# Reading a minibinder interface on a sulfur carrier protein

A phenylalanine set in a loop marks this site on the target, the molybdopterin synthase sulfur carrier subunit from Chloroflexota. The site also takes in several strand residues and a tail ending in two glycines.

Target sequence: MNLTVKLFATLKDKAQANQLVLELEQQLPTVQDLLSQIVVQNPSLASSMKSILVAVNHEFAFSEQILGPNDDIAIFPPVSGG

Starting binder, a helical chain of 78 residues: MDPEFARQLRALRELKARLLAIGTPRSRELAGNVQELIDLMEEMFREGFAELAKRSVRRYYERFVELEREEAEIKARQ

Predicted structure:
């Protein structure tokens, strides 16, 4: 399954891109599967993934949410705070 | 600009200013974190994620205010 992920803020700088195109091997990939593949293809983003915020179709998503091929996906960096 | 979002950004900018006024290394680090939040929220708003941006500010603002109070109390005891 091919997915396009829009990057925000410092994630664009770390990836040197505004978006990522990823291929997931799972038949029913989850948000967690997506984040794992992002790190494989973009090791510079690894430190950001622990607390990354994910939006699917303009709503915050959970790690177990299943993704479809036409989902609108965006990720936002974690906000550091105490 | 959306009036709620404008109020949220003003509150964050005022919070950043208060953190800088405390003048400790931790309060300066926290002020930087607040600026990162401001920048992210403005980008999200521009890119069509206005409702998620406003929810994010509502979620994080009180935590930063709590951290400000703790740092100010520590500074006052020195």
């Amino acid at each position: 399954m091919n997915l396009t992920v829009k990057l925000f803020a410092t994630l664009k700088d770390k990836a040197q891109a505004n978006q990522l195109v990823l291929e997931l091997e799972q038949q029913l990939p989850t948000v967690q599967d997506l984040l794992s593949q992002i790190v494989v293809q973009n090791p510079s983003l690894a430190s950001s993934m622990k607390s990354i915020l994910v939006a699917v179709n303009h709503e915050f998503a959970f790690s177990e949410q299943i993704l479809g091929p036409n989902d609108d996906i965006a990720i936002f960096p974690p906000v550091s705070g105490g | 600009m959306d009036p709620e979002f404008a109020r949220q950004l003003r509150a964050l900018r005022e919070l950043k200013a208060r953190l800088l006024a405390i003048g400790t290394p931790r309060s300066r680090e926290l002020a930087g974190n607040v600026q990162e939040l401001i920048d992210l929220m403005e980008e999200m708003f521009r890119e069509g994620f206005a409702e998620l941006a406003k929810r994010s500010v509502r979620r994080y603002y009180e935590r930063f205010v709590e951290l400000e109070r703790e740092e100010a109390e520590i500074k006052a005891r020195q």

All structures here are computed, and effects on binding are estimated from those models rather than measured. Each design alters the template, meaning the best binder so far. Changes always refer to the binder.

## 1. G48L and R63A

Loop residue G48 grazes target H58, and R63 in helix 3 grazes target G81 and G82. What do G48L and R63A do?

Prediction: The pair is strongly disfavored by the calculation, and no reliable complex emerges. The loop may need glycine's flexibility, though neither change is tested alone.

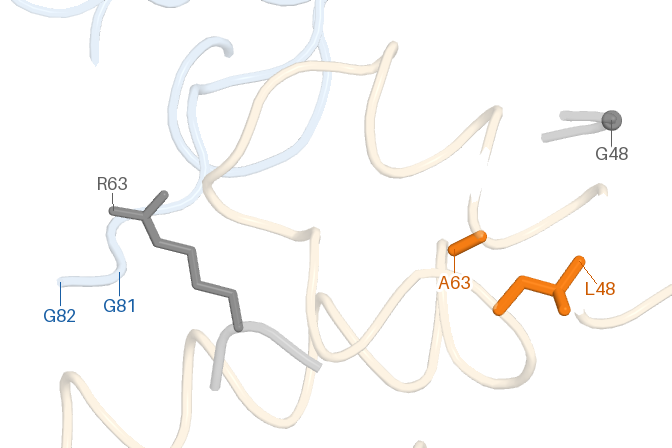
R63A and G48L overlaid on the template's pose near target G81 and G82, with old side chains gray, new ones orange and target residues blue. Each close-up shows one of several predicted models, with close polar atoms joined by dashes; the description keeps to bonds found in a majority of the models.

## 2. E47D

E47 in helix 2 forms a salt bridge with target K6 and rests against target F8. How does the shortening change E47D fare?

Prediction: It is predicted to weaken binding. D47 keeps the F8 contact but loses the bridge, probably because aspartate carries the same charge on a side chain one carbon shorter.

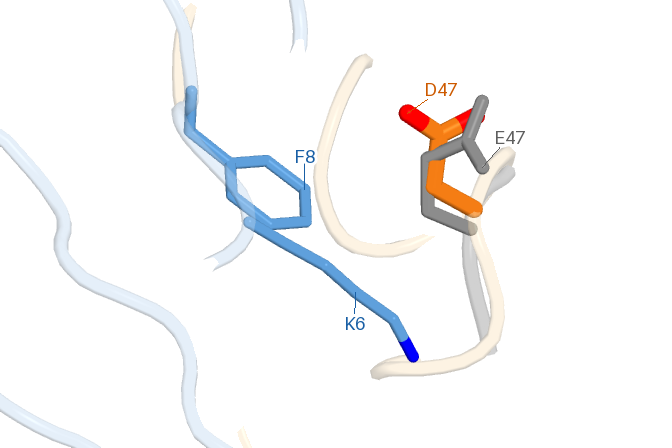
E47D with target K6 and F8.

## 3. E43M, M44Y and F49L

Binder E43, M44 and F49 all touch target F8. E43 also bonds to target K12 and the A9 backbone, M44 meets target F76, and F49 meets target H58, A74 and F76. What follows from E43M, M44Y and F49L?

Prediction: The set is computed to be very unfavorable, leaving the binder's placement uncertain. Methionine cannot replace glutamate's salt bridge, and the two resized neighbors may fit poorly around F8.

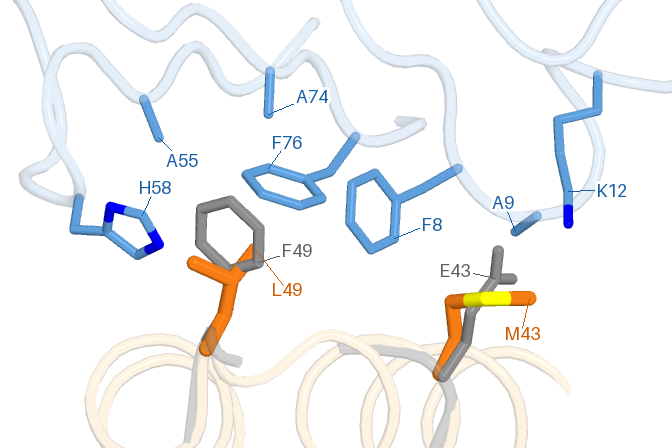
F49L and E43M overlaid on the template's pose, with target F8, A9, K12, H58 and F76.

## 4. M1P and S56V

M1 has no stable target contact, while S56 in helix 3 just brushes target F60. What is the effect of M1P with S56V?

Prediction: The calculation favors the pair, which becomes the template. V56 now packs against F60, and binder F64 gains contact with target S80. Valine plausibly suits an aromatic ring better than polar serine does, but the proline may also contribute.

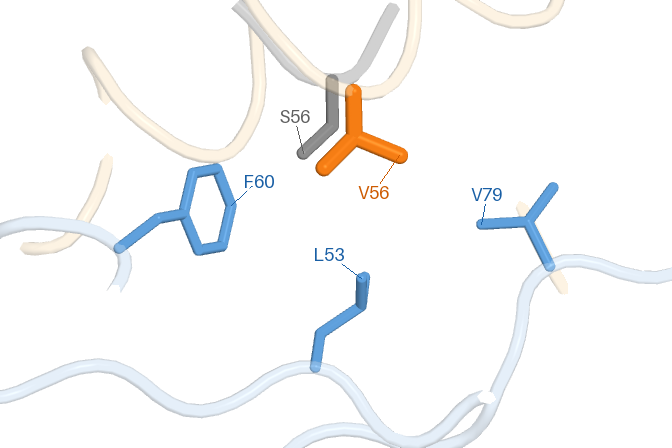
S56V with target L53, F60 and V79.

## 5. M44Q, F64Y and L67H

M44 lies against target F8 and F76. In helix 3, F64 touches target S80 and G81, and L67 also touches G81. How do the more polar M44Q, F64Y and L67H compare?

Prediction: They are predicted to weaken binding greatly, and no dependable pose results. Placing polar groups where nonpolar side chains packed is a likely cost.

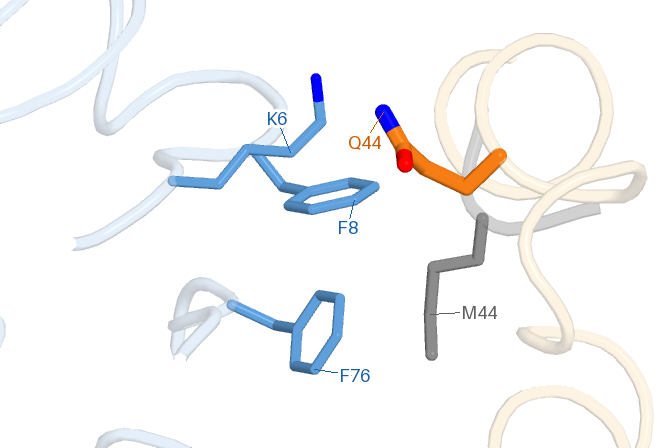
M44Q overlaid on the template's pose, with target K6, F8 and F76.

## 6. R26L and L67P

R26 in helix 2 skims target G82, and L67 leans on target G81. What happens with R26L and L67P?

Prediction: The pair is predicted to be harmful. Neither new residue holds a target contact, and binder N33 stops packing against target S80, despite gains elsewhere. Proline may distort helix 3 beside the target's tail.

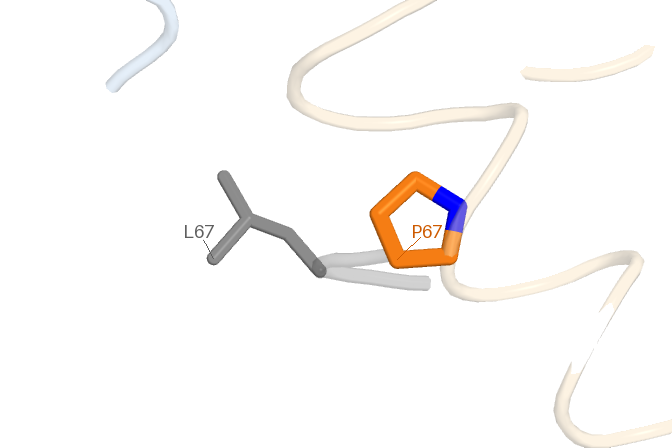
L67P, with the template overlaid on the new pose.

## 7. R26W, L52I and F64H

R26 only skims the target's tail, where F64 contacts target S80 and G81. L52 in helix 3 covers target H58, E59 and F60. What do R26W, L52I and F64H bring?

Prediction: This design is heavily disfavored by the calculation. I52 keeps the same partners, but W26 and H64 have none, and binder R55 loses its salt bridge with target E59. Lost packing at position 64 may be part of the cause.

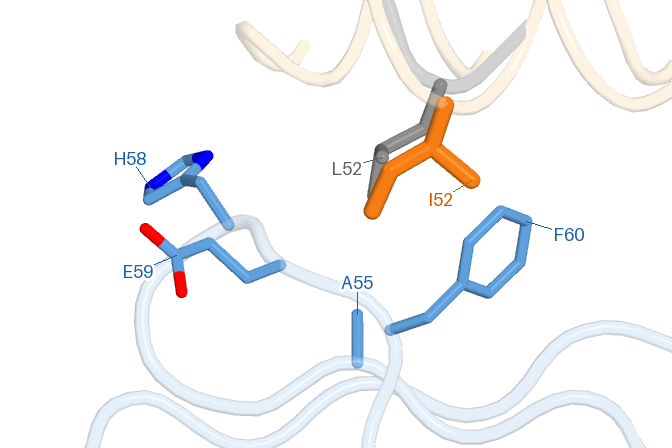
L52I with target A55, H58, E59 and F60.

## 8. P1M, R28E and V57F

P1, R28 in helix 2 and V57 in helix 3 all lack lasting target contacts. Do P1M, R28E and V57F matter?

Prediction: Together they are predicted to strengthen binding, and all three enter the template. None contacts the target steadily, yet binder N33 and E36 gain hydrogen bonds to target S80, while binder V56, F64 and L67 shed some packing. A shift in how the helices sit could be responsible.

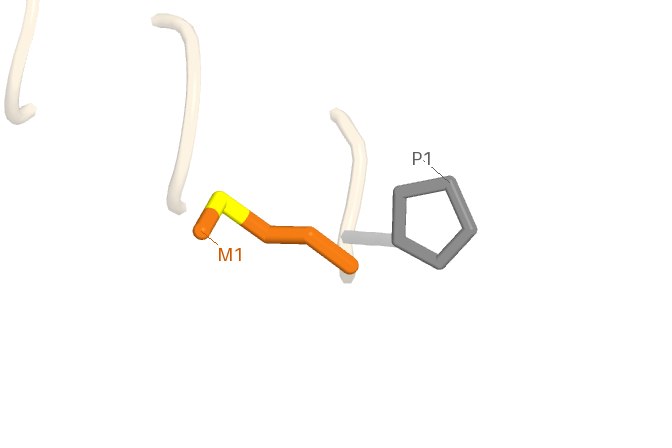
P1M, with no target residue close enough to draw.

## 9. K16R, N33D and V56I

K16 in helix 1 has no target partner, N33 in helix 2 hydrogen-bonds to the backbone of target S80, and V56 now only grazes target L53 and F60. What comes of K16R, N33D and V56I?

Prediction: The set is predicted to be harmless, with no clear gain, so the template stays. I56 packs against L53 and F60, but D33 touches S80 without a hydrogen bond, and binder E36 and Y60 lose their bonds to the tail. The gains and losses may cancel.

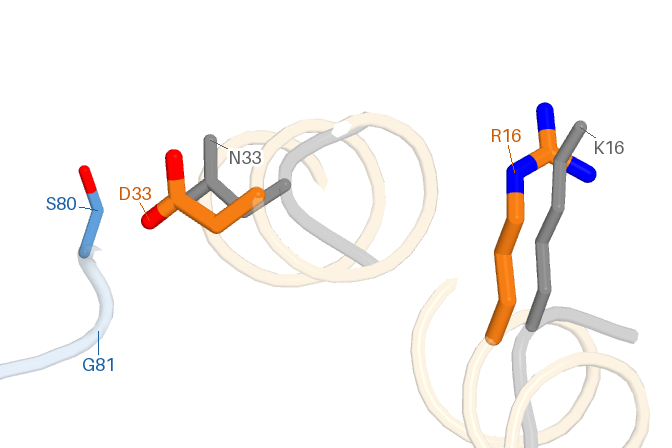
N33D and K16R, with target S80 and G81.

## 10. N33S, E43W and E47P

N33 bonds to target S80, E43 bonds to target A9 and K12, and both E43 and E47 touch target F8. How does helix 2 take N33S, E43W and E47P?

Prediction: The changes are predicted to be very harmful, with no trustworthy docking. Tryptophan removes the charge facing K12, and proline probably disturbs the end of the helix.

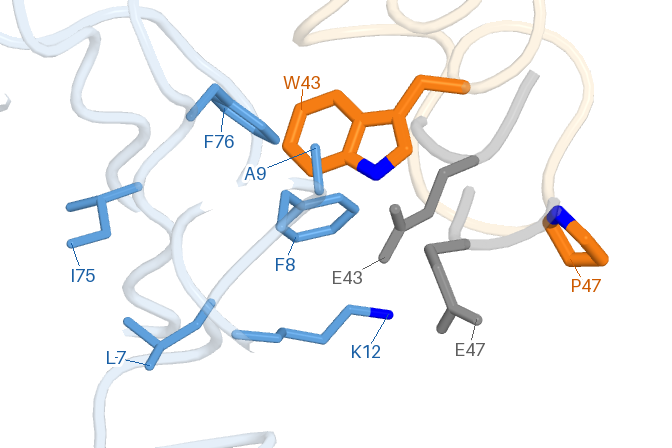
E43W and E47P overlaid on the template's pose, with target F8, A9, K12 and F76.

## 11. L37Y, E47L and Y60I

L37 touches target V79, and E47 touches target F8. Y60 in helix 3 lies against target V79 and G82 and hydrogen-bonds to the V79 backbone. Where do L37Y, E47L and Y60I lead?

Prediction: Binding is predicted to weaken sharply, and the complex is uncertain. Isoleucine lacks the bonding hydroxyl, and tyrosine at position 37 may crowd V79.

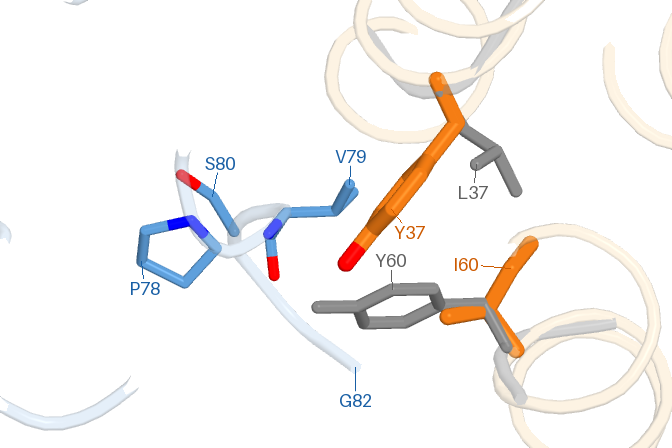
Y60I and L37Y overlaid on the template's pose, with target P78, V79, S80 and G82.

## 12. E43F, R55F and Y60V

E43 and R55 form salt bridges with target K12 and E59 respectively, and Y60 bonds to target V79. What if E43F, R55F and Y60V make all three nonpolar?

Prediction: The result is computed to be highly unfavorable. No convincing pose appears, perhaps because none of the new side chains can supply those polar links.

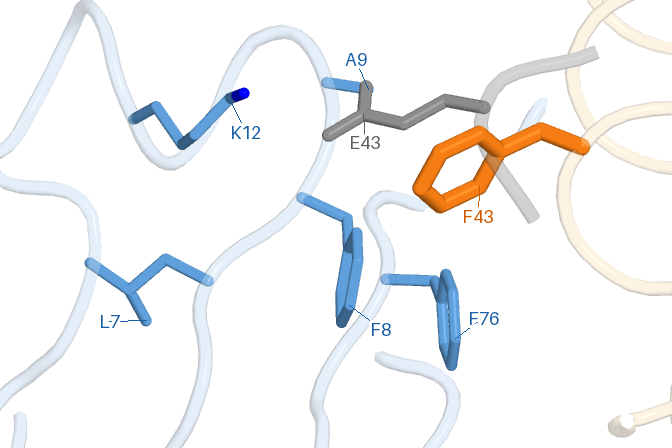
E43F with target L7, F8, A9, K12 and F76.

## 13. N33F, L52H and R55L

N33 bonds to target S80, L52 spans target H58 to F60, and R55 pairs with target E59. How do N33F, L52H and R55L fare?

Prediction: The calculation strongly disfavors them. F33 and L55 still pack against the target but lack the former hydrogen bond and salt bridge, and H52 reaches only H58. Packing alone seems a poor substitute here.

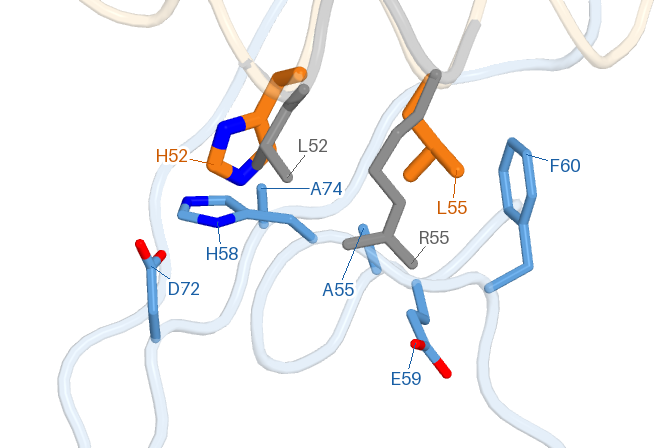
L52H and R55L near target H58, E59 and F60, with the template overlaid on the new pose.

## 14. M1P

M1, restored in design 8, has no regular partner on the target. What does M1P do alone?

Prediction: It is predicted to be helpful and is carried forward. P1 makes no steady contact either. Binder E36 gains packing against target V79 and S80, and binder L40 against target F8, while binder F49 and L52 lose some. The contacts do not explain how proline brings this about.

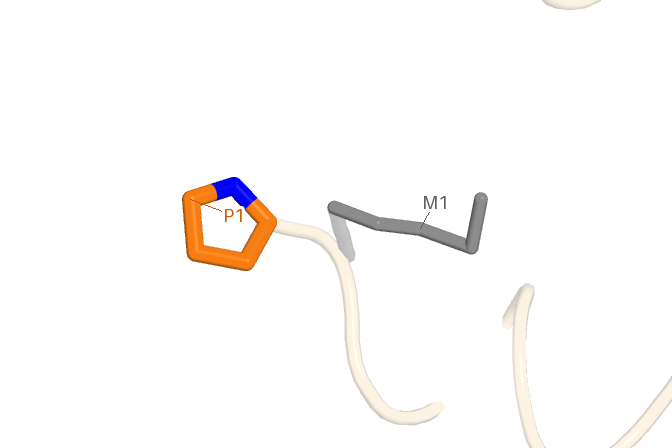
M1P, with the template overlaid on the new pose.

## 15. E36L, F49K and R59I

E36 hydrogen-bonds to target S80, F49 nestles among target K6, F8, H58, D72 and A74, and R59 touches target F60. What results from E36L, F49K and R59I?

Prediction: The trio is predicted to weaken binding severely, and the binder finds no reliable position. Leucine cannot keep the S80 bonds, and lysine probably fills the aromatic ring's place poorly.

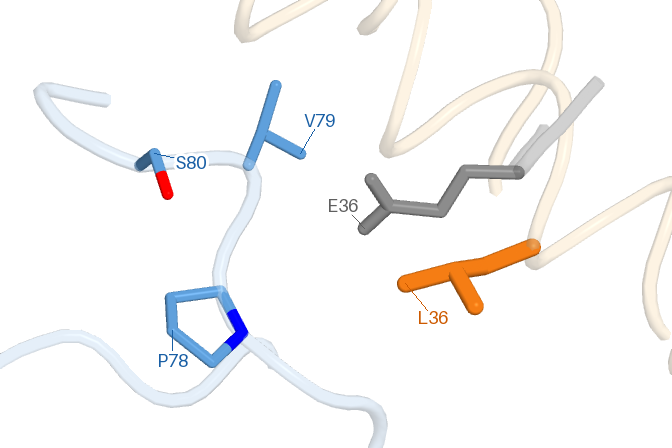
E36L with target P78, V79 and S80.

## 16. N33Q and Y60L

N33 rests against target S80, while Y60 bonds to the backbone of target V79 and touches target G82. What is the effect of N33Q with Y60L?

Prediction: The pair is computed to be very unfavorable. Q33 bonds to the G82 backbone, but L60 only packs against V79, and binder E36 loses its bonds to S80. The new hydrogen bond apparently cannot repay those lost.

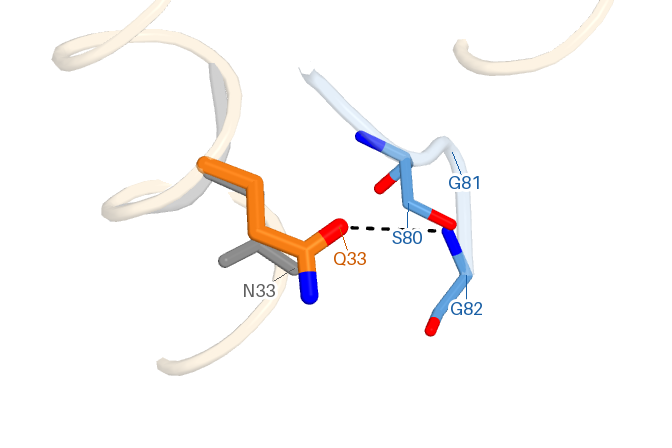
N33Q near target S80, G81 and G82, with the template overlaid on the new pose.

## What the target wants

The best binder overall is design 14: PDPEFARQLRALRELKARLLAIGTPRSEELAGNVQELIDLMEEMFREGFAELAKRVFRRYYERFVELEREEAEIKARQ

It differs from the start by M1P, R28E, S56V and V57F, and is predicted to bind much more strongly.

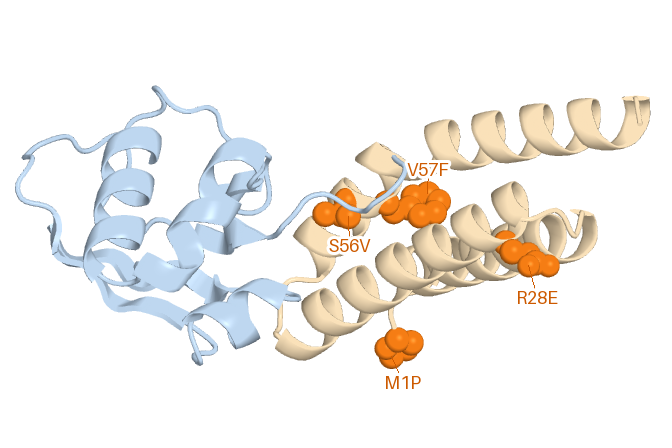
The final complex, with the target pale blue, the binder pale orange and side chains that differ from the start as orange spheres.

Around target F8 and F76, the predictions favor nonpolar packing from binder L40, M44, F49, L52 and V56. At the edge of this patch, they favor glutamates at binder positions 43 and 47, long enough to reach target K12 and K6. Binder R55 and R59 cover the target loop from H58 to F60.

Along the target's tail, the favored design combines packing with hydrogen bonds. Binder L37 and F64 meet target V79, binder Y60 bonds to that residue's backbone, and binder E36 bonds to target S80. Positions outside the interface can matter too, as M1P shows.

Most changes come in groups, so individual roles remain inferences. With that caution, the predictions favor avoiding proline in the contacting helices, polar replacements for binder M44, F49 or F64, a shorter acid at position 47, and nonpolar replacements for the bonding side chains of E36, E43, R55 and Y60.